# Designing a minibinder against UPF0102 protein RT761_00070

The binder covers a surface built around an exposed strand edge on UPF0102 protein RT761_00070, from Atribacterota. Beside this edge lie the start of the target's first helix and several loops bearing aromatic and charged side chains. The 79-residue minibinder lays its first strand along the edge, while its other strands and two helices meet the surrounding surface.

Target sequence: MESTSKRIGQMGEEIASRIVTRRGKMKIIERNYRSRIGEIDIIARDRNTLVFIEVKTRAVLNAGFPEDSVTQYKQEKIRKVALYYLMSHGYNPNSIVFRFDVVSITFTGNDFAHPSIKYYKNAF

Starting binder sequence: MSERLALTIDPHSDGTVTVRVRRQRGRTVESGRGTFPAEAFARFVERELGGRRFPSRRALLRALARAFVRLFRRRRAAQ

Every structure and every effect on binding described here is predicted by computation, not measured. Each variant is made from the best design so far, called the template, and compared with it. Mutations always refer to the binder, and they are carried forward only when a variant becomes the template.

1. P11V replaces a proline in the binder's first strand that rests against target S5 and I8. The variant scores far above the starting design and becomes the template. Valine keeps both contacts and adds a backbone hydrogen bond with target T57, although binder S13 loses its bond to target K74. Proline has no amide hydrogen to donate, so the gain probably comes from extending the pairing between the strands.

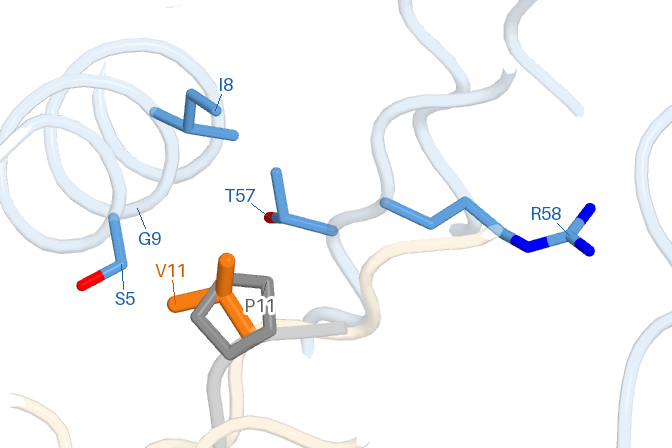
P11V is shown with the old side chain in gray, the new one in orange, and target S5, I8, G9, T57 and R58 in blue. These views use one predicted model apiece and draw its polar contacts as dashes; some don't hold up in repeat predictions, and the text doesn't count them.

2. A38L enlarges a first-helix residue that grazes target S5, and R62F replaces a second-helix arginine lying against target L61. Predicted affinity is lower. The phenylalanine still meets target L61, the leucine finds no stable partner, and binder L5 and A6 each lose some packing. The first strand may be shifting, but either mutation could be responsible.

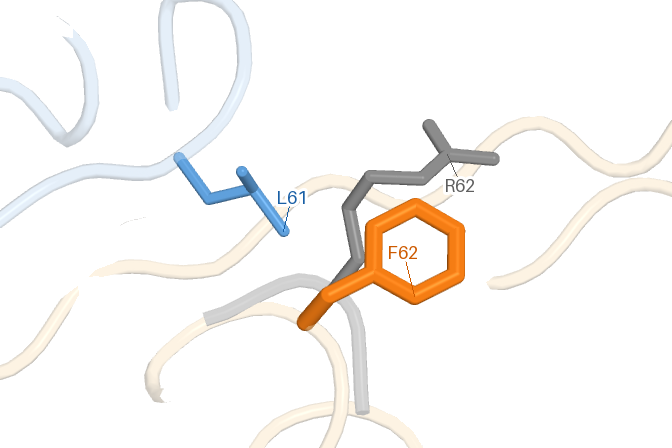
R62F is shown beside target L61.

3. L7V and R58L alter two residues that touch target L61. Binder L7 also pairs with its backbone, while binder R58 contacts target N110 and hydrogen-bonds to N62 and G109. The pair underperforms the template in silico. Valine preserves the contacts at position 7, but leucine at 58 retains only the packing against target L61. Losing the arginine's links to the loops is a plausible cause, though neither mutation is tested alone.

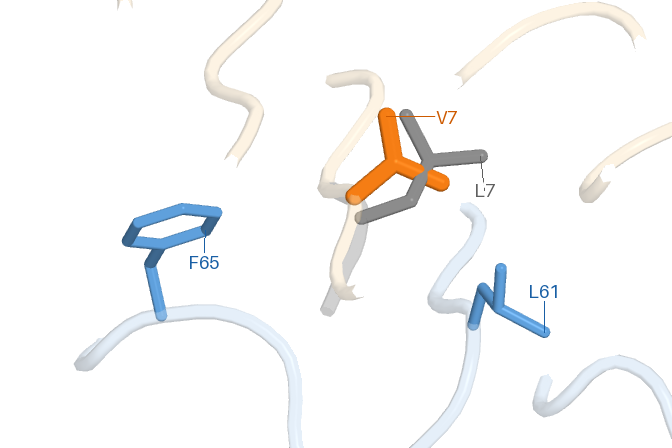
L7V is shown with target L61 and F65.

4. V21F and R22W put aromatic rings at two second-strand positions that only brush target F65. This variant scores far below the template. Tryptophan does settle against F65, but binder T8 loses its hydrogen bond to that residue's backbone and its contact with target V60, and binder L5 leaves target L61. The added bulk may disturb the neighbouring first strand.

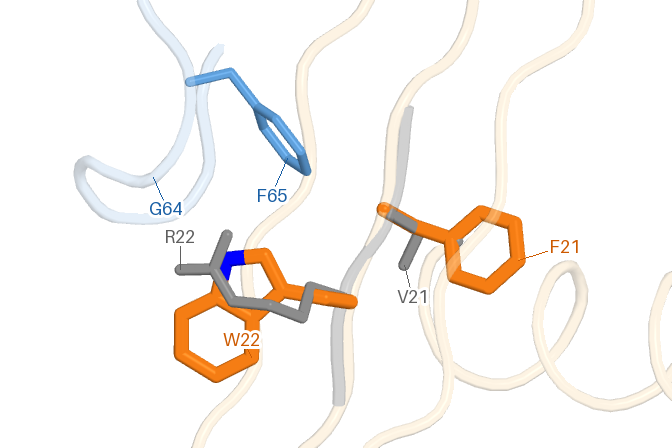
R22W and V21F appear with target G64 and F65.

5. L5K and A6R bring positive charges to the first strand, where L5 touches target L61 and A6 lies against target G64 and F65. Predicted affinity is about the same, so the template stays. Binder positions 5 and 7 stop packing against target L61, but lysine keeps the backbone hydrogen bond to target N62, and arginine keeps alanine's contacts. Backbone bonding may matter more here than side-chain identity.

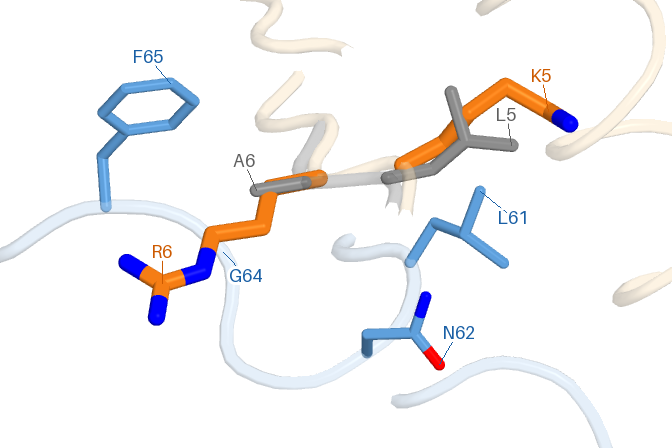
A6R and L5K appear with target L61, N62, G64 and F65.

6. R20V removes a second-strand arginine that forms a salt bridge with target D68, hydrogen-bonds to the backbone of target P66 and leans on target F65. The mutation is predicted to impair binding. Valine keeps only the F65 contact. The arginine's polar interactions apparently outweigh the cost of sitting near another positive charge, target R58.

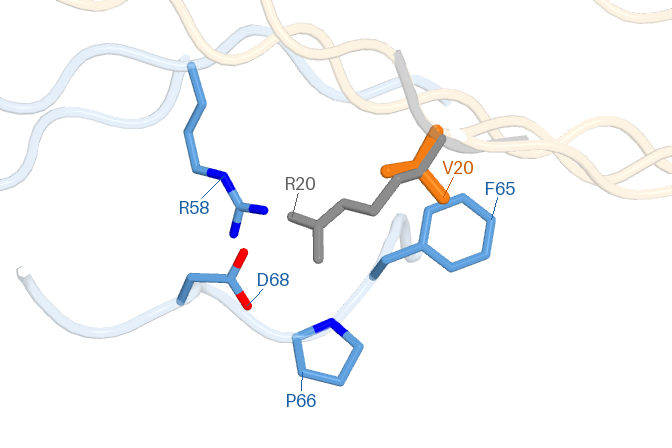
R20V is shown with target R58, F65, P66 and D68.

7. A42D and R57E add an acid to each helix. Binder A42 scarcely reaches target S3, while binder R57 rests on target G109 and F112, close to the like-charged target R7. Predicted affinity is much higher, and this variant becomes the template, with P11V retained. Aspartate hydrogen-bonds to target S3 and S5 and to the backbone of T4 and S5. Glutamate forms a salt bridge with target R7 and still touches F112. Both make chemical sense: the exposed amides at the start of a helix welcome an acid, and attraction replaces repulsion at position 57. This comparison alone cannot divide the credit.

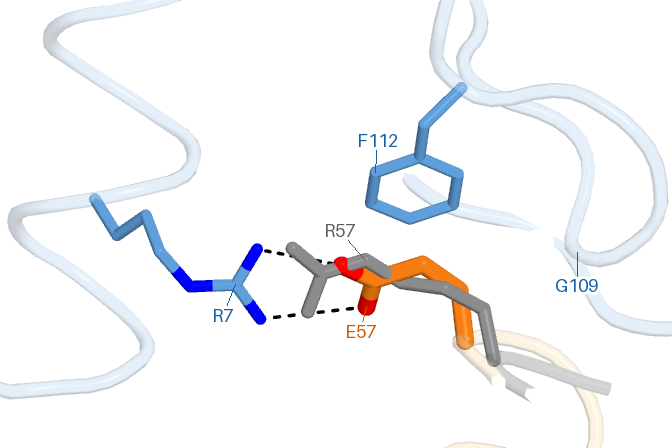
R57E is shown with target R7, G109 and F112.

8. I9T puts a hydroxyl on a first-strand residue whose backbone pairs with target A59. The variant scores below the template. The pairing survives, and threonine even adds a hydrogen bond to the A59 backbone, so the contacts do not explain the result. One possibility is that the new bond fails to repay the cost of taking a polar group out of water.

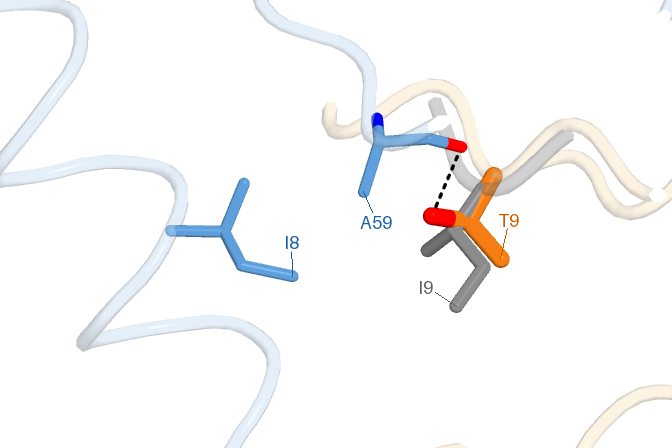
I9T appears beside target I8 and A59.

9. L61I and R62K change neighbours in the second helix. Both original residues touch the target's own L61, and binder L61 also reaches target F112. In silico, the variant underperforms by a wide margin. The new side chains keep the same partners, leaving no obvious explanation. Isoleucine branches close to the backbone and may fit this helix poorly, but the lysine could also contribute.

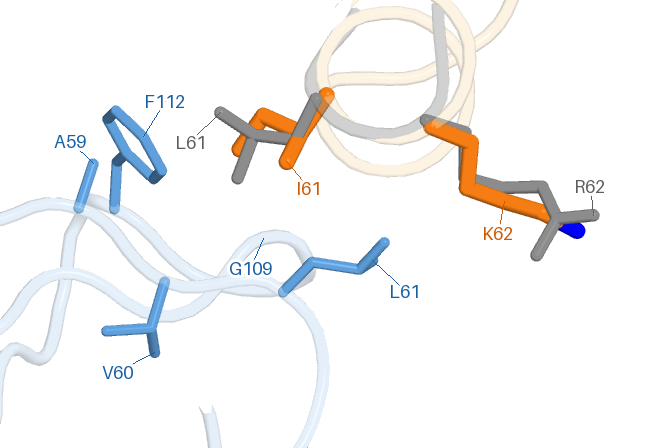
L61I and R62K are shown with target A59, V60, L61, G109 and F112.

10. L7F places a ring where leucine meets target L61 through both its side chain and its backbone. The variant scores level with the template and is not kept. Phenylalanine maintains both interactions, which suggests that the position has room for a larger nonpolar group but gains little from it.

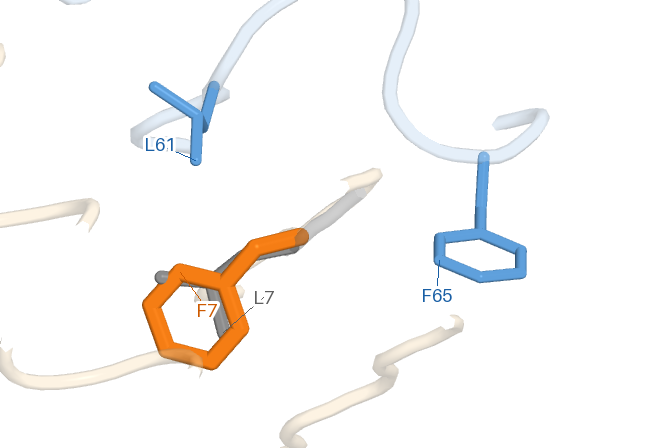
L7F appears with target L61 and F65.

11. D14E lengthens a loop residue in marginal contact with target E39, and R33G removes a third-strand arginine that forms a salt bridge with target D68. Predicted binding hardly changes, and the template stands. Glycine makes no lasting contact, while glutamate gains a salt bridge with target K74. The two effects may cancel, or neither bridge may be worth much.

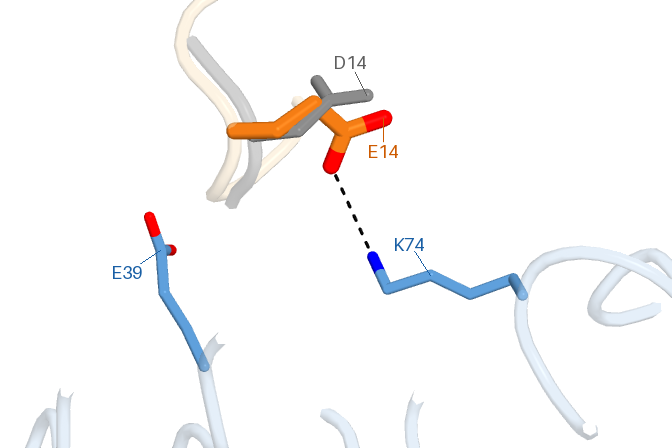
D14E is shown with target E39 and K74.

12. D42S puts a small, neutral side chain in place of the aspartate that hydrogen-bonds to target S3, T4 and S5. Predicted affinity is lower. Serine holds only the bond to S3, and binder F41 loses contact with target T4. Because this mutation stands alone, it supports a real contribution from aspartate in the model, probably through capping the target's helix.

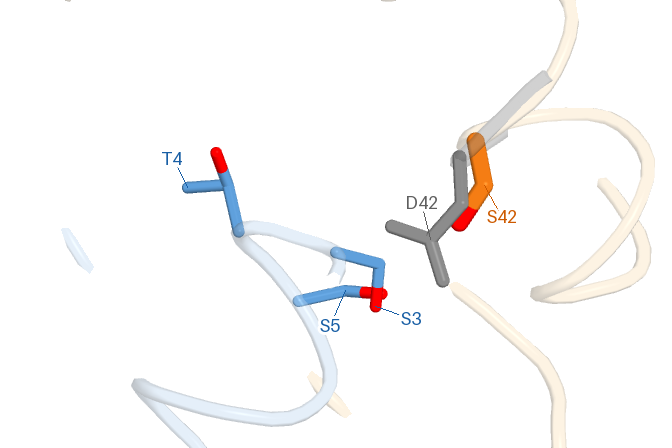
D42S appears with target S3, T4 and S5.

13. V11P returns proline to the position where valine touches target I8 and pairs with the backbone of target T57. The change is predicted to impair binding severely. Proline still touches I8, but the backbone bond disappears, as does the salt bridge between binder D10 and target R58. This mirrors the first variant and strengthens the inference that position 11 needs a backbone amide hydrogen.

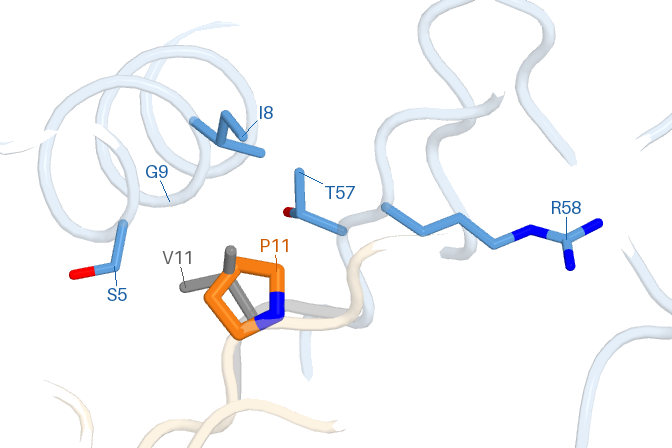
V11P is shown with target S5, I8, G9, T57 and R58.

14. A6S alters the alanine lying against target F65, and E57L replaces the glutamate that bridges to target R7 and touches F112. The result is roughly a tie in silico, so neither is carried forward. Serine only skims the target. Leucine gives up the salt bridge but nestles against target N110, D111 and F112, with a backbone bond to N110. The new packing may compensate, so a negative charge does not appear essential at position 57.

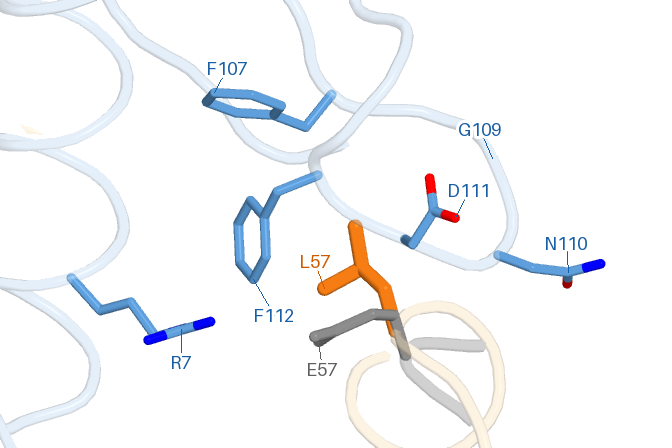
E57L appears with target R7, F107, G109, N110, D111 and F112.

15. A38S adds a hydroxyl to the alanine just within reach of target S5. Predicted affinity is essentially unchanged, and the template remains. Serine makes the same faint contact, as might be expected of a small substitution at the margin of the interface.

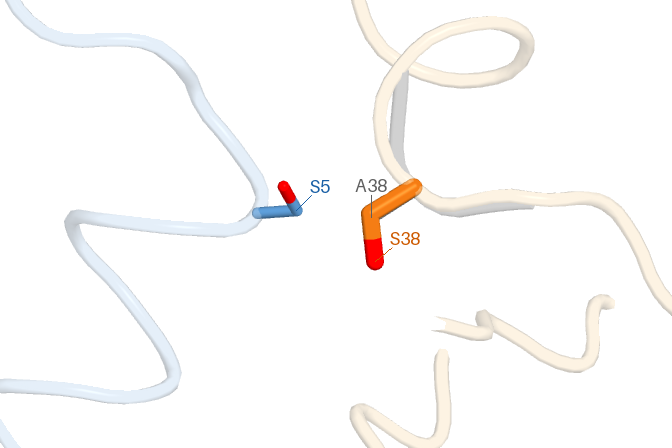
A38S is shown beside target S5.

16. L7Y and L61I change two leucines that flank target L61. Binder L7 also pairs with its backbone, and binder L61 touches target F112. The variant scores far below the template. Tyrosine keeps the backbone bond but loses the side-chain packing, while isoleucine keeps both partners. L61I has now appeared in two large losses, which makes it a suspect, although it is never separated from a second mutation.

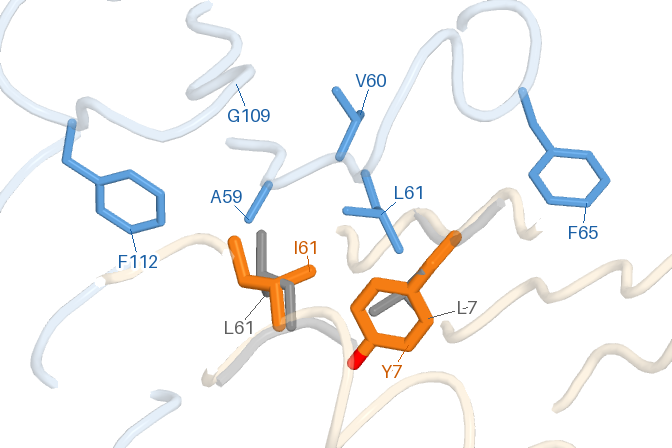
L61I and L7Y appear with target A59, V60, L61, F65, G109 and F112.

17. S13N enlarges a loop serine that hovers near target E39, D41, E54 and K74. The variant performs about as well as the template in silico and is not adopted. Asparagine contacts target D41 and hydrogen-bonds to both D41 and K74. Such bonds may simply replace those the same groups would make with water, leaving little net gain.

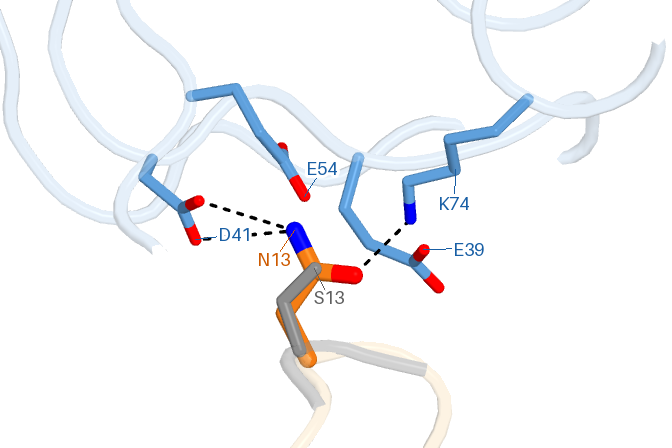
S13N is shown with target E39, D41, E54 and K74.

18. L5F replaces the leucine that touches target L61 and bonds through its backbone to target N62. No clear effect on binding is predicted, and the template is retained. Phenylalanine keeps the backbone bond and loses the packing, just as lysine did. That side-chain contact therefore seems dispensable.

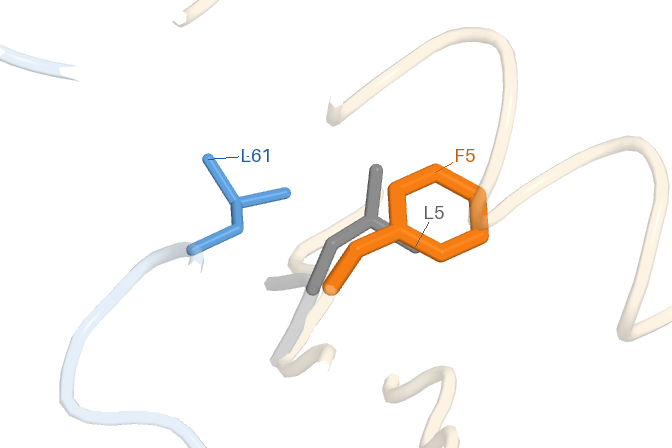
L5F appears beside target L61.

19. L5A trims the same leucine next to target L61, while V21Q makes a polar residue of the valine that grazes target F65. This pair underperforms in silico. Alanine retains only the backbone bond to target N62, and glutamine stays at the fringe of F65. Since position 5 tolerates other replacements, V21Q is the likelier cause, perhaps through the binder's own fold, but the contacts do not settle it.

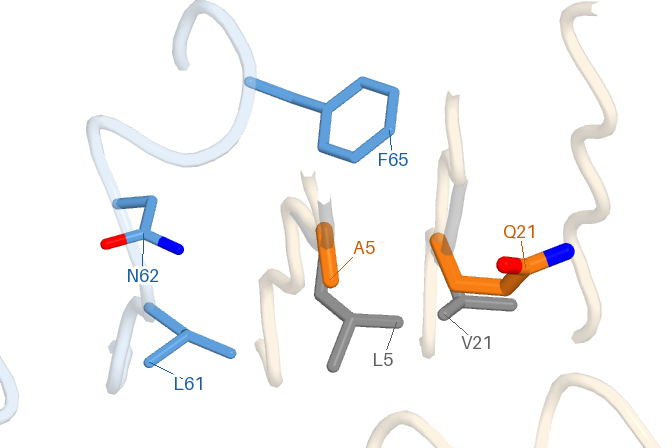
L5A and V21Q are shown with target L61, N62 and F65.

The best design overall is variant 7, which carries P11V, A42D and R57E. It scores far above the starting design, and its interface is predicted with confidence.

Final binder sequence: MSERLALTIDVHSDGTVTVRVRRQRGRTVESGRGTFPAEAFDRFVERELGGRRFPSERALLRALARAFVRLFRRRRAAQ

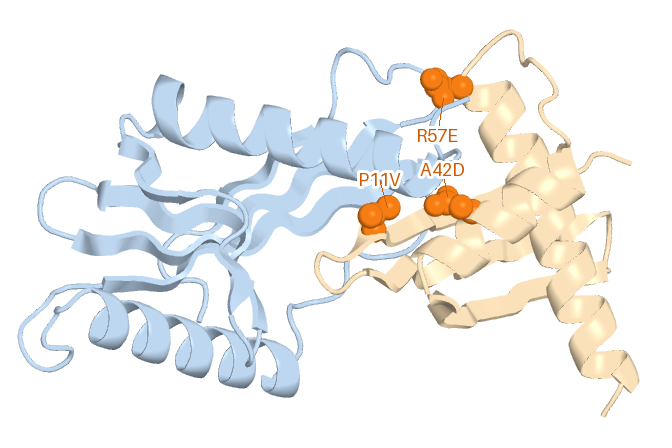
The whole final complex is shown with the target in pale blue, the binder in pale orange, and the side chains that differ from the start as orange spheres.

The predictions favor, first, a binder strand that pairs along the target's exposed edge, with binder positions 7, 9 and 11 bonding to the backbones of target L61, A59 and T57. Nonpolar side chains suit these positions: leucine or phenylalanine at 7, isoleucine over threonine at 9, and valine far ahead of proline at 11.

Around that strand, they favor polar groups matched to particular features of the target. Aspartate at binder position 42 caps the target's first helix, and arginine at 20 reaches target P66 and D68. Position 57, near target R7 and F112, accepts glutamate or leucine, and a positive charge is probably best avoided there. Binder R58, L61 and R62, which gather around target L61, are best retained, as is binder V21, although the evidence for all four comes from paired mutations.

There is more freedom at binder positions 5, 6, 13, 14 and 33, and position 38 accepts serine, but added polar contacts from the loop at 13 and 14 bring no clear predicted benefit. The main things to avoid are a proline that cuts the strand pairing short, paired bulky rings at 21 and 22, and even conservative-looking substitutions in the helix patch at 61 and 62.